Biochemist: The target is TPD1 protein homolog 1-like, from Pentapetalae.

Target sequence: MNRIGGECSKDDVAIYQGPTEPLPDGVPTYTVQILNVCASDCSISDIHVSCGWFSSARLVNPSVFRRIYYDDCLVNDGNALGPGDGISFQYANSFPYPLSVSAVSC

Starting nanobody binder, numbered sequentially: QVQLQESGGGLVQAGGSLRLSCAASGNLSSNGVMGWYRQAPGKERELVASILFFGYAIYADSVKGRFTISRDNAKNTVYLQMNSLKPEDTAVYYCAAANFSSSSFSFYKEESYDYWGQGTQVTVSS

Predicted complex (target, then binder):
Amino acid sequence: MNRIGGECSKDDVAIYQGPTEPLPDGVPTYTVQILNVCASDCSISDIHVSCGWFSSARLVNPSVFRRIYYDDCLVNDGNALGPGDGISFQYANSFPYPLSVSAVSC
Amino acid sequence: QVQLQESGGGLVQAGGSLRLSCAASGNLSSNGVMGWYRQAPGKERELVASILFFGYAIYADSVKGRFTISRDNAKNTVYLQMNSLKPEDTAVYYCAAANFSSSSFSFYKEESYDYWGQGTQVTVSS
Repeated sequence: MNRIGGECSKDDVAIYQGPTEPLPDGVPTYTVQILNVCASDCSISDIHVSCGWFSSARLVNPSVFRRIYYDDCLVNDGNALGPGDGISFQYANSFPYPLSVSAVSC
Repeated sequence: QVQLQESGGGLVQAGGSLRLSCAASGNLSSNGVMGWYRQAPGKERELVASILFFGYAIYADSVKGRFTISRDNAKNTVYLQMNSLKPEDTAVYYCAAANFSSSSFSFYKEESYDYWGQGTQVTVSS
């Protein structure tokens, strides 16, 4: 557990989610934004998100965000996010999925 | 198509304040980002501050603590409150925006921003 000399941790990745305009057939949509918010100029890769049985009635670009198996979604195809980098996507579902960062690599 | 219109630039003495506004018209969605870049004569355009729809904001190190970005989502307008202005803040300030739809992005890369205003001049005299 390293605090001094600052490697990254799960807390350096922020997830924002909120409702957006529904599909024409009324299915709700949600925007998700996942950001590297590290203050110490760290690069963060292999970001995994706890996502349950995440699925979307609207295709989400799999290189941006995809479920690789139950409760394990991969961010940015595992590629690094530098400080101030992120991904954004929208998904369609009748309820919002609880999303939380489960693993990162520094 | 989105059009961005900046206002609020002008001449100010060092130590003074200005507030810039940028109104967006057209189809800028609620999933986007709005921000400010600036370009001084002979220099490359650089990020000043950006803010996501959900309120997360970032700042260039050179303006942290002096500038504050905010947005009014109902008006599709972003503001930049610039306090404690220095002569080195002299530049043309450009409003920039993007709609992010299933993509990766970087706040610091101009390529992440799809829409740009015409710019407003800020001049800080000593």

Structural biologist: All structures and binding effects here are model predictions, so experiments could show something different.

Biochemist: What does p.Ser102Gly do in the binder's CDR3 loop?

Structural biologist: Ser102 rests against target Phe89, and its backbone hydrogen-bonds to target Asn61. Predicted affinity holds steady, so the starting design remains the parent sequence. Glycine keeps that bond and trades the packing for a backbone bond to target Ser88, suggesting serine's side chain adds little.

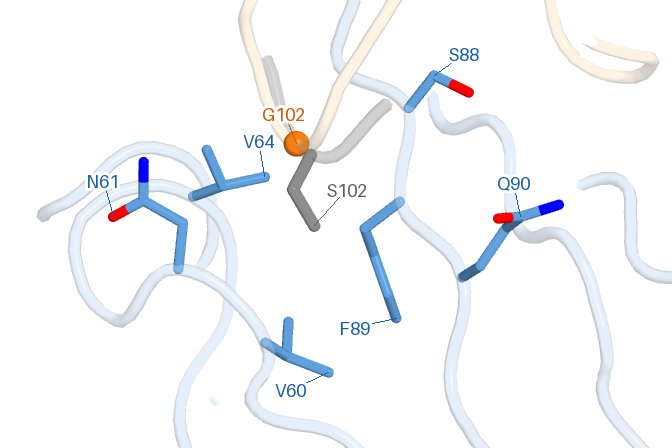
The p.Ser102Gly change near target Asn61, Ser88 and Phe89, with the old side chain gray, the new one orange and target residues blue. Dashes in these pictures mark polar contacts in a single prediction; a bond that most other predictions lack is treated as absent in the text.

Biochemist: And p.Phe107His with p.Tyr108Val, also in CDR3?

Structural biologist: Both rings lie against target Gly84, with which Phe107 shares a backbone bond. The score is essentially unchanged, and the parent sequence stays. His107 keeps the bond, Val108 only grazes the target, and binder Asn31 gains a bond to target Ser88. Neither ring seems essential here.

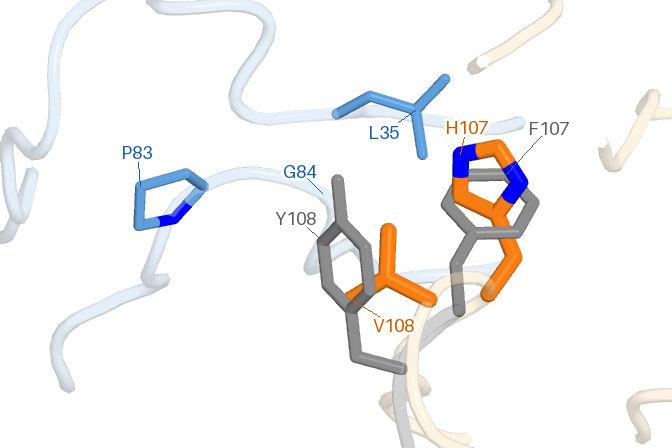
The p.Phe107His and p.Tyr108Val changes beside target Leu35, Pro83 and Gly84.

Biochemist: How about p.Tyr56Trp in CDR2 with p.Ser101Pro in CDR3?

Structural biologist: Tyr56 covers target Tyr16, Leu35 and Val37, while Ser101 brushes target Ser88 and Gln90. Predicted affinity falls, and the pair is dropped. The binder's placement becomes uncertain, so contacts cannot tell us whether tryptophan's bulk or proline's rigidity is responsible.

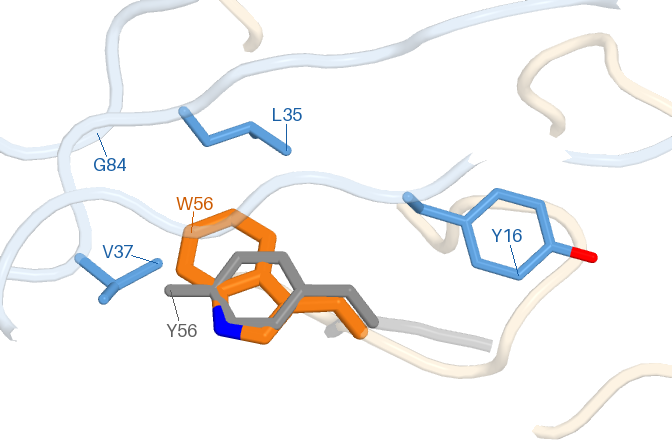
The p.Tyr56Trp change near target Tyr16, Leu35 and Val37.

Biochemist: What happens with p.Phe54Leu and p.Tyr108Phe?

Structural biologist: Phe54, in CDR2, sits on target Tyr16, Gln17, Gly18 and Thr31; Tyr108 touches target Gly84. Predicted affinity rises, making this the parent sequence. Leu54 gives up Gly18 but adds packing and a backbone hydrogen bond to target Gln33. Phe108 also reaches target Leu35, though binder Phe105 loses some packing. A closer nonpolar fit at either position could explain the gain.

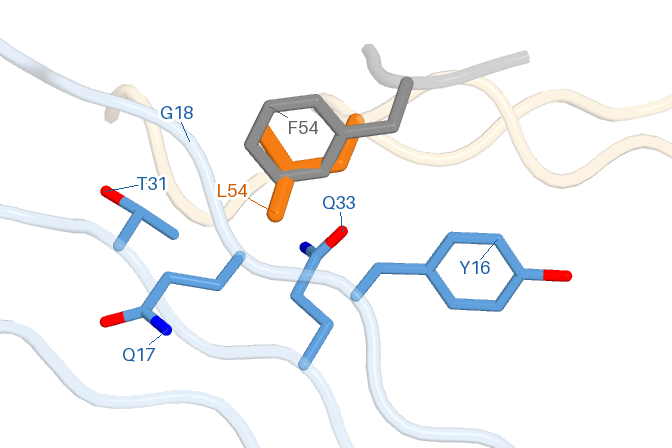
The p.Phe54Leu change among target Tyr16, Gln17, Gly18, Thr31 and Gln33.

Biochemist: What about p.Tyr56Val with p.Phe107His?

Structural biologist: Tyr56 spans its usual patch, and Phe107 now lies on target Leu35, Asp85 and Gly86 while bonding to Gly84. The variant is inferior by the score and is set aside. Val56 reaches only target Tyr16, and His107 merely leans on Gly84. Both shed nonpolar contact, a plausible cost.

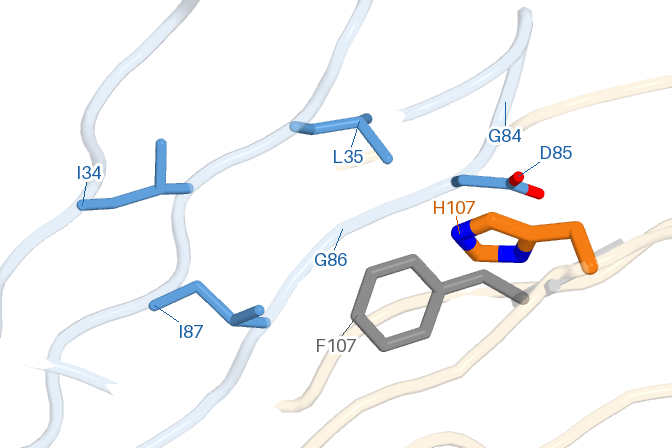
The p.Phe107His change near target Leu35, Gly84, Asp85 and Gly86.

Biochemist: And p.Phe53Leu alone?

Structural biologist: This CDR2 ring rests on target Thr20. Predicted affinity falls sharply, so phenylalanine stays. Leu53 only skims target Gln33, and binder Leu54 loses its Thr31 contact and Gln33 bond, although binder Phe105 gains packing. The ring may help position its neighbor.

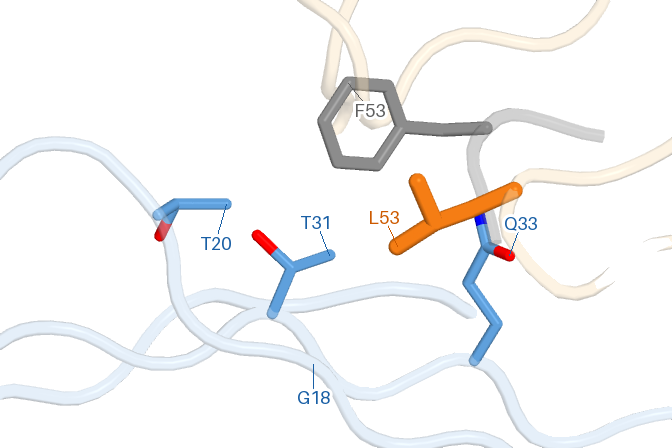
The p.Phe53Leu change near target Thr20, Thr31 and Gln33.

Biochemist: How does p.Leu54Tyr fare?

Structural biologist: Leu54 nestles among target Tyr16, Gln17, Thr31 and Gln33. The replacement is far inferior by the score and is discarded. Tyr54 hydrogen-bonds to the backbone of target Gly18 but leaves Thr31 and Gln33, while binder Phe53 loses Thr20. The new bond apparently cannot repay the disturbed fit.

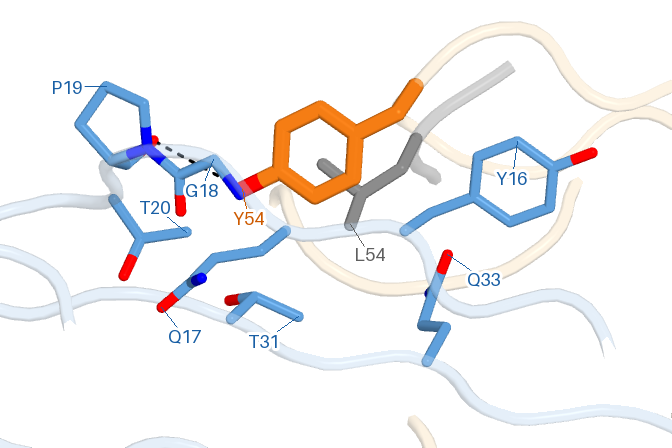
The p.Leu54Tyr change among target Tyr16, Gly18, Thr31 and Gln33.

Biochemist: And p.Leu54His?

Structural biologist: It replaces the same leucine, with the same contacts. Predicted affinity falls steeply, and leucine is retained. His54 touches only target Tyr16, and binder Leu52 and Phe53 lose their Gln33 and Thr20 contacts. A polar ring probably fills this site poorly.

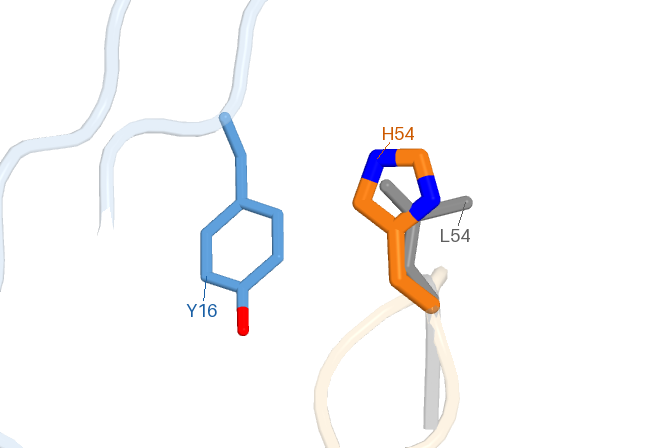
The p.Leu54His change beside target Tyr16, with the old binder laid onto the new pose.

Biochemist: What does p.Leu52Phe with p.Phe105Ile give?

Structural biologist: Leu52, in CDR2, contacts target Gln33 and Leu35; Phe105, in CDR3, shares a backbone bond with target Gly86. This round is far inferior by the score, so neither change is kept. No reliable binding arrangement emerges, leaving the cause unresolved.

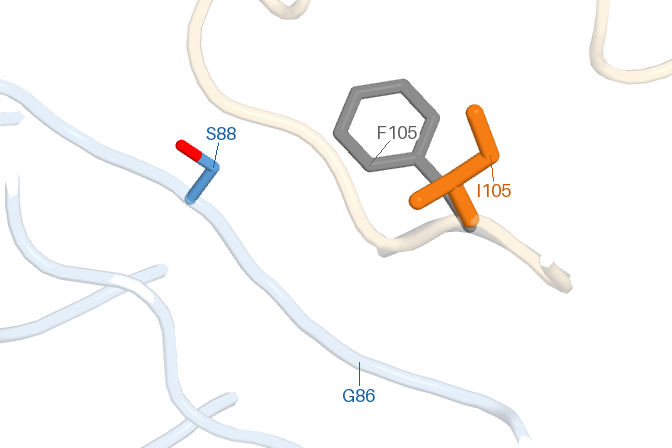
The p.Phe105Ile change near target Gly86 and Ser88.

Biochemist: And p.Tyr56Asp with p.Ser104Asn?

Structural biologist: Tyr56 covers target Tyr16, Leu35 and Val37; CDR3's Ser104 lightly touches target Asn76, Leu81, Gly86 and Ile87. A large fall in predicted affinity leaves the parent sequence in place. The modelled placement is too uncertain to read, though a charge on that hydrophobic patch could be costly.

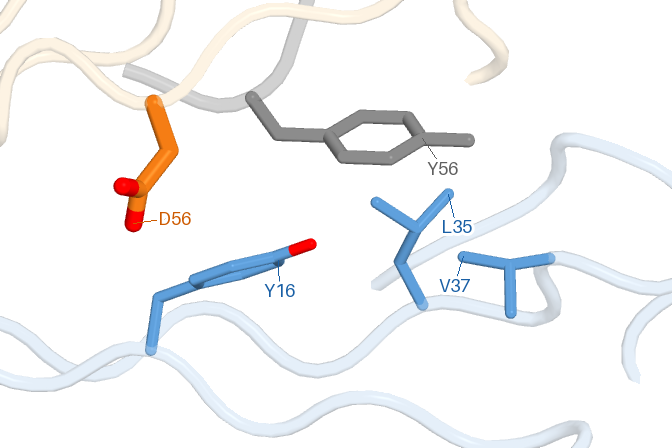
The p.Tyr56Asp change near target Tyr16, Leu35 and Val37.

Biochemist: What comes of p.Phe107Met with p.Glu111Ser?

Structural biologist: Phe107 contacts target Leu35, Asp85 and Gly86 and bonds to Gly84; Glu111, further along CDR3, has no stable partner. The pair is superior by the score and becomes the parent sequence. Met107 keeps only the backbone bond, and Ser111 remains unengaged. However, binder Phe105 settles onto Leu35 and Gly86, and binder Ser30 bonds to target Thr31. Methionine may make room, or removing a charge may help; this round cannot separate them.

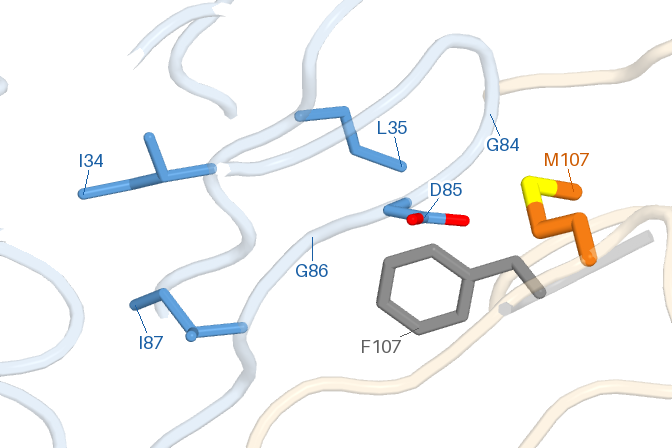
The p.Phe107Met change near target Leu35, Gly84 and Gly86.

Biochemist: How about p.Leu52Phe with p.Leu54Trp?

Structural biologist: Both leucines touch target Gln33; Leu52 also meets Leu35, and Leu54 meets Tyr16, Gln17 and Thr31. Predicted affinity falls, so both leucines stay. Phe52 keeps the same partners, but Trp54 leaves Gln17 and Thr31 for Leu35, while bonding to Gln33. Binder Ser30 and Asn31 lose their earlier hydrogen bonds, though Asn31 finds other contacts. The added bulk may shift CDR1.

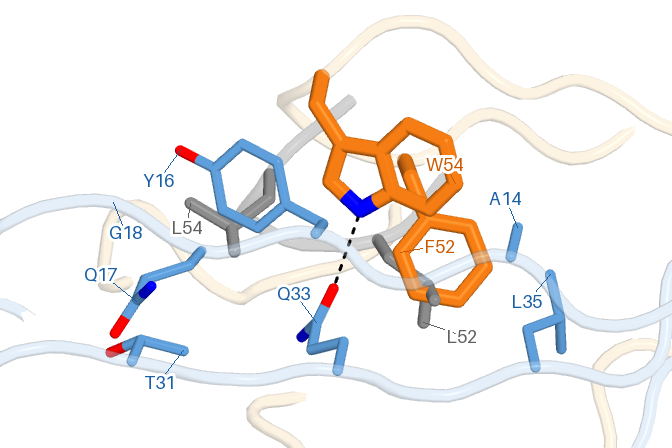
The p.Leu52Phe and p.Leu54Trp changes near target Tyr16, Gln33 and Leu35.

Biochemist: What does p.Phe53Leu do in this parent sequence?

Structural biologist: Phe53 still lies against target Thr20. The change is inferior by the score and is rejected. Leucine again just grazes target Gln33, while binder Ser30 loses its bond to target Thr31 and binder Asn31 leaves target Ser88. That fits a supporting role for the ring.

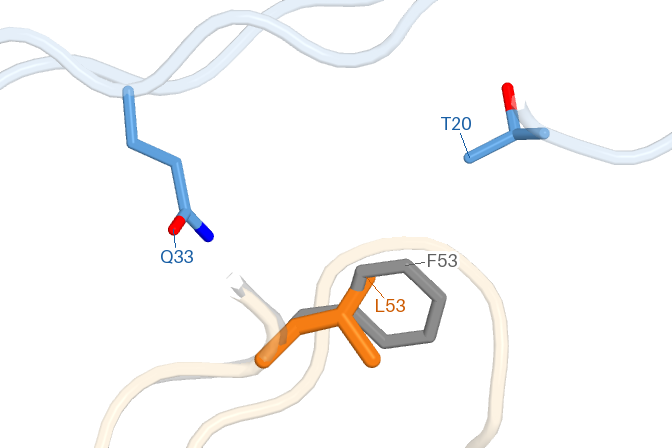
The p.Phe53Leu change near target Thr20 and Gln33.

Biochemist: And p.Ser30Leu with p.Tyr56Glu?

Structural biologist: Ser30, in CDR1, hydrogen-bonds to target Thr31 and Gln90; Tyr56 occupies its hydrophobic patch. Predicted affinity falls a long way, and the parent sequence stands. Leu30 makes no lasting contact. Glu56 touches and bonds to target Tyr16 but abandons Leu35 and Val37. Lost polar bonds and lost nonpolar cover could both contribute.

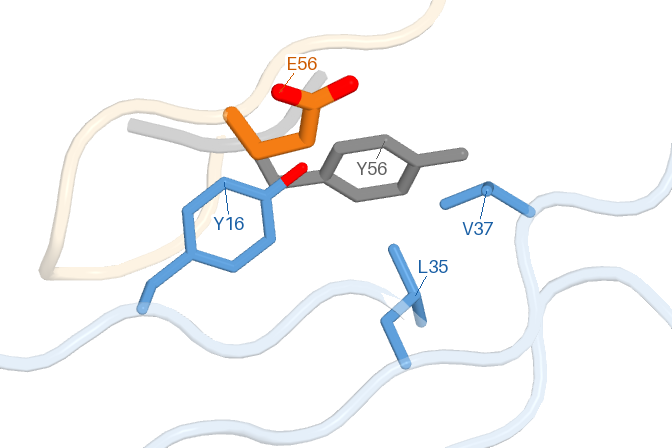
The p.Tyr56Glu change near target Tyr16, Leu35 and Val37.

Biochemist: What about p.Ser102Gln?

Structural biologist: Ser102 now offers just a backbone bond to target Asn61. Predicted affinity rises, and glutamine enters the parent sequence. Its side chain hydrogen-bonds to the backbones of target Leu59, Asn61 and Gln90 and packs against Val60, Asn61 and Phe89. The main chain keeps its Asn61 bond and, along with binder Ser103, pairs with target Ser88. Glutamine's reach and its amide, both donor and acceptor, probably bridge the target's loop and strand, outweighing lost contacts such as binder Phe53's with target Thr20.

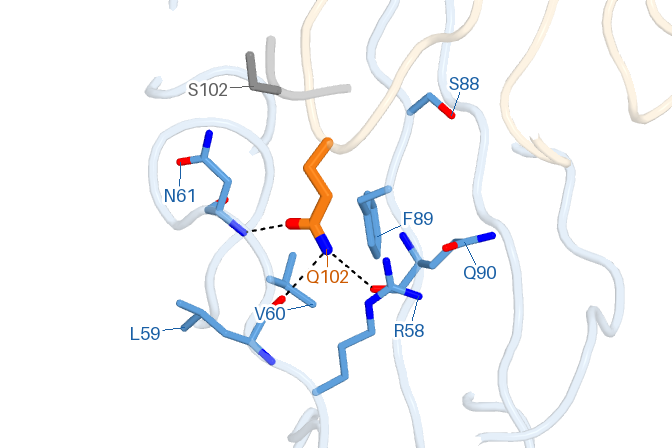
The p.Ser102Gln change among target Leu59, Asn61, Phe89 and Gln90, with the old binder laid onto the new pose.

Biochemist: And p.Leu54Phe with p.Gln102Ser?

Structural biologist: Leu54 contacts target Tyr16, Gln17, Thr31 and Gln33, and Gln102 holds the network just described. Restoring these starting residues is inferior by the score, so neither returns. Phe54 keeps only Tyr16 and Gln33, and Ser102 makes only glancing contacts. Losing glutamine's bonds likely matters, though phenylalanine may share the cost.

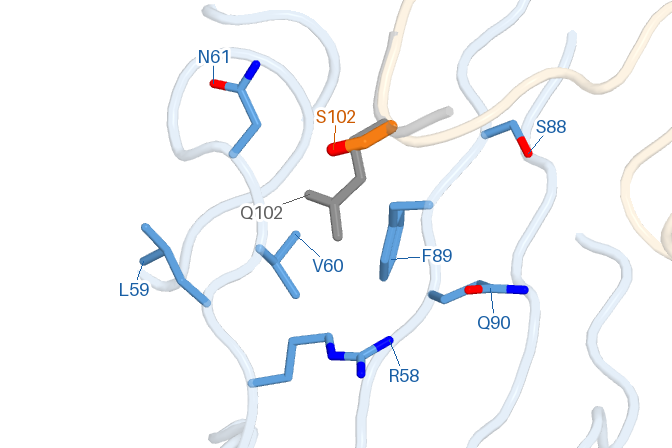
The p.Gln102Ser change near target Leu59, Asn61, Phe89 and Gln90.

Biochemist: How do p.Asn31Ser and p.Ser104Trp fare?

Structural biologist: Asn31 hydrogen-bonds to target Thr31 and Gln33 and touches Gln90; Ser104 skims target Asn76, Gly86 and Ile87. Together the changes make predicted affinity fall, and they are dropped. Ser31 bonds through its backbone to target Gln33 and Ser88 but loses Thr31 and Gln90. Trp104 rests on target Asp85, and binder Gln102 loses its main-chain bond to target Asn61. Serine may be too short, or tryptophan may displace CDR3.

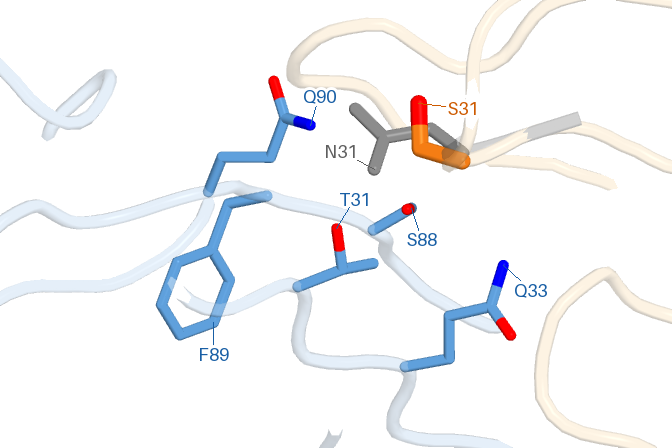
The p.Asn31Ser change near target Thr31, Gln33, Ser88 and Gln90.

Biochemist: And p.Ser103Met with p.Phe105Ser?

Structural biologist: Ser103 pairs backbones with target Ser88. Phe105 does so with target Gly86 and lies across Gly86, Ile87 and Ser88. The result is far inferior by the score and is not kept. Both backbone pairings survive, but the ring's packing disappears, and binder Asn31 and Gln102 each lose a bond. Backbone pairing alone seems insufficient, although methionine could also interfere.

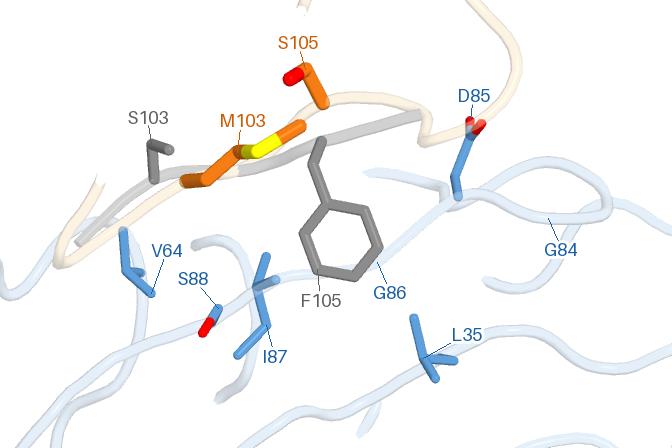
The p.Ser103Met and p.Phe105Ser changes near target Gly86, Ile87 and Ser88.

Biochemist: Which design comes out best overall?

Structural biologist: The one carrying p.Phe54Leu, p.Ser102Gln, p.Phe107Met, p.Tyr108Phe and p.Glu111Ser. It is far superior to the start by the score, with a confidently predicted interface.

Final sequence: QVQLQESGGGLVQAGGSLRLSCAASGNLSSNGVMGWYRQAPGKERELVASILFLGYAIYADSVKGRFTISRDNAKNTVYLQMNSLKPEDTAVYYCAAANFSQSSFSMFKESSYDYWGQGTQVTVSS

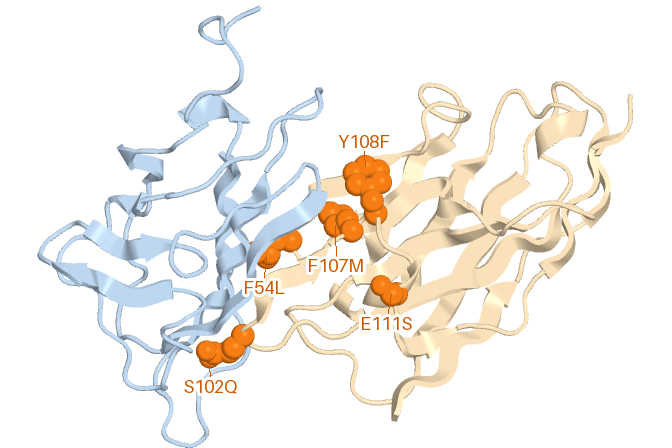
The whole final complex, with the target pale blue, the binder pale orange and side chains that differ from the start as orange spheres.

Biochemist: So what does this target want from a binder?

Structural biologist: The predictions favor a CDR3 that runs along the target's strand from Gly84 to Ser88, pairing backbones through binder positions 102, 103, 105 and 107. Glutamine at 102 has the clearest individual support, its amide reaching exposed target backbone. Phe105 supplies a flat ring over the strand, and Ser106 bonds to target Asp85. Positions 107 and 108 look more tolerant, with methionine and phenylalanine favored so far.

In CDR2, the predictions favor compact, nonpolar leucines at 52 and 54 around target Gln33, phenylalanine at 53, and tyrosine at 56 over target Tyr16, Leu35 and Val37. In CDR1, they favor keeping polar Ser30 and Asn31 near target Thr20, Thr31 and Gln90.

They most clearly disfavor tyrosine or histidine at 54 and leucine at 53. Charged, smaller or bulkier residues at 56, and removal of the ring at 105, also look best avoided, though that evidence comes only from paired changes.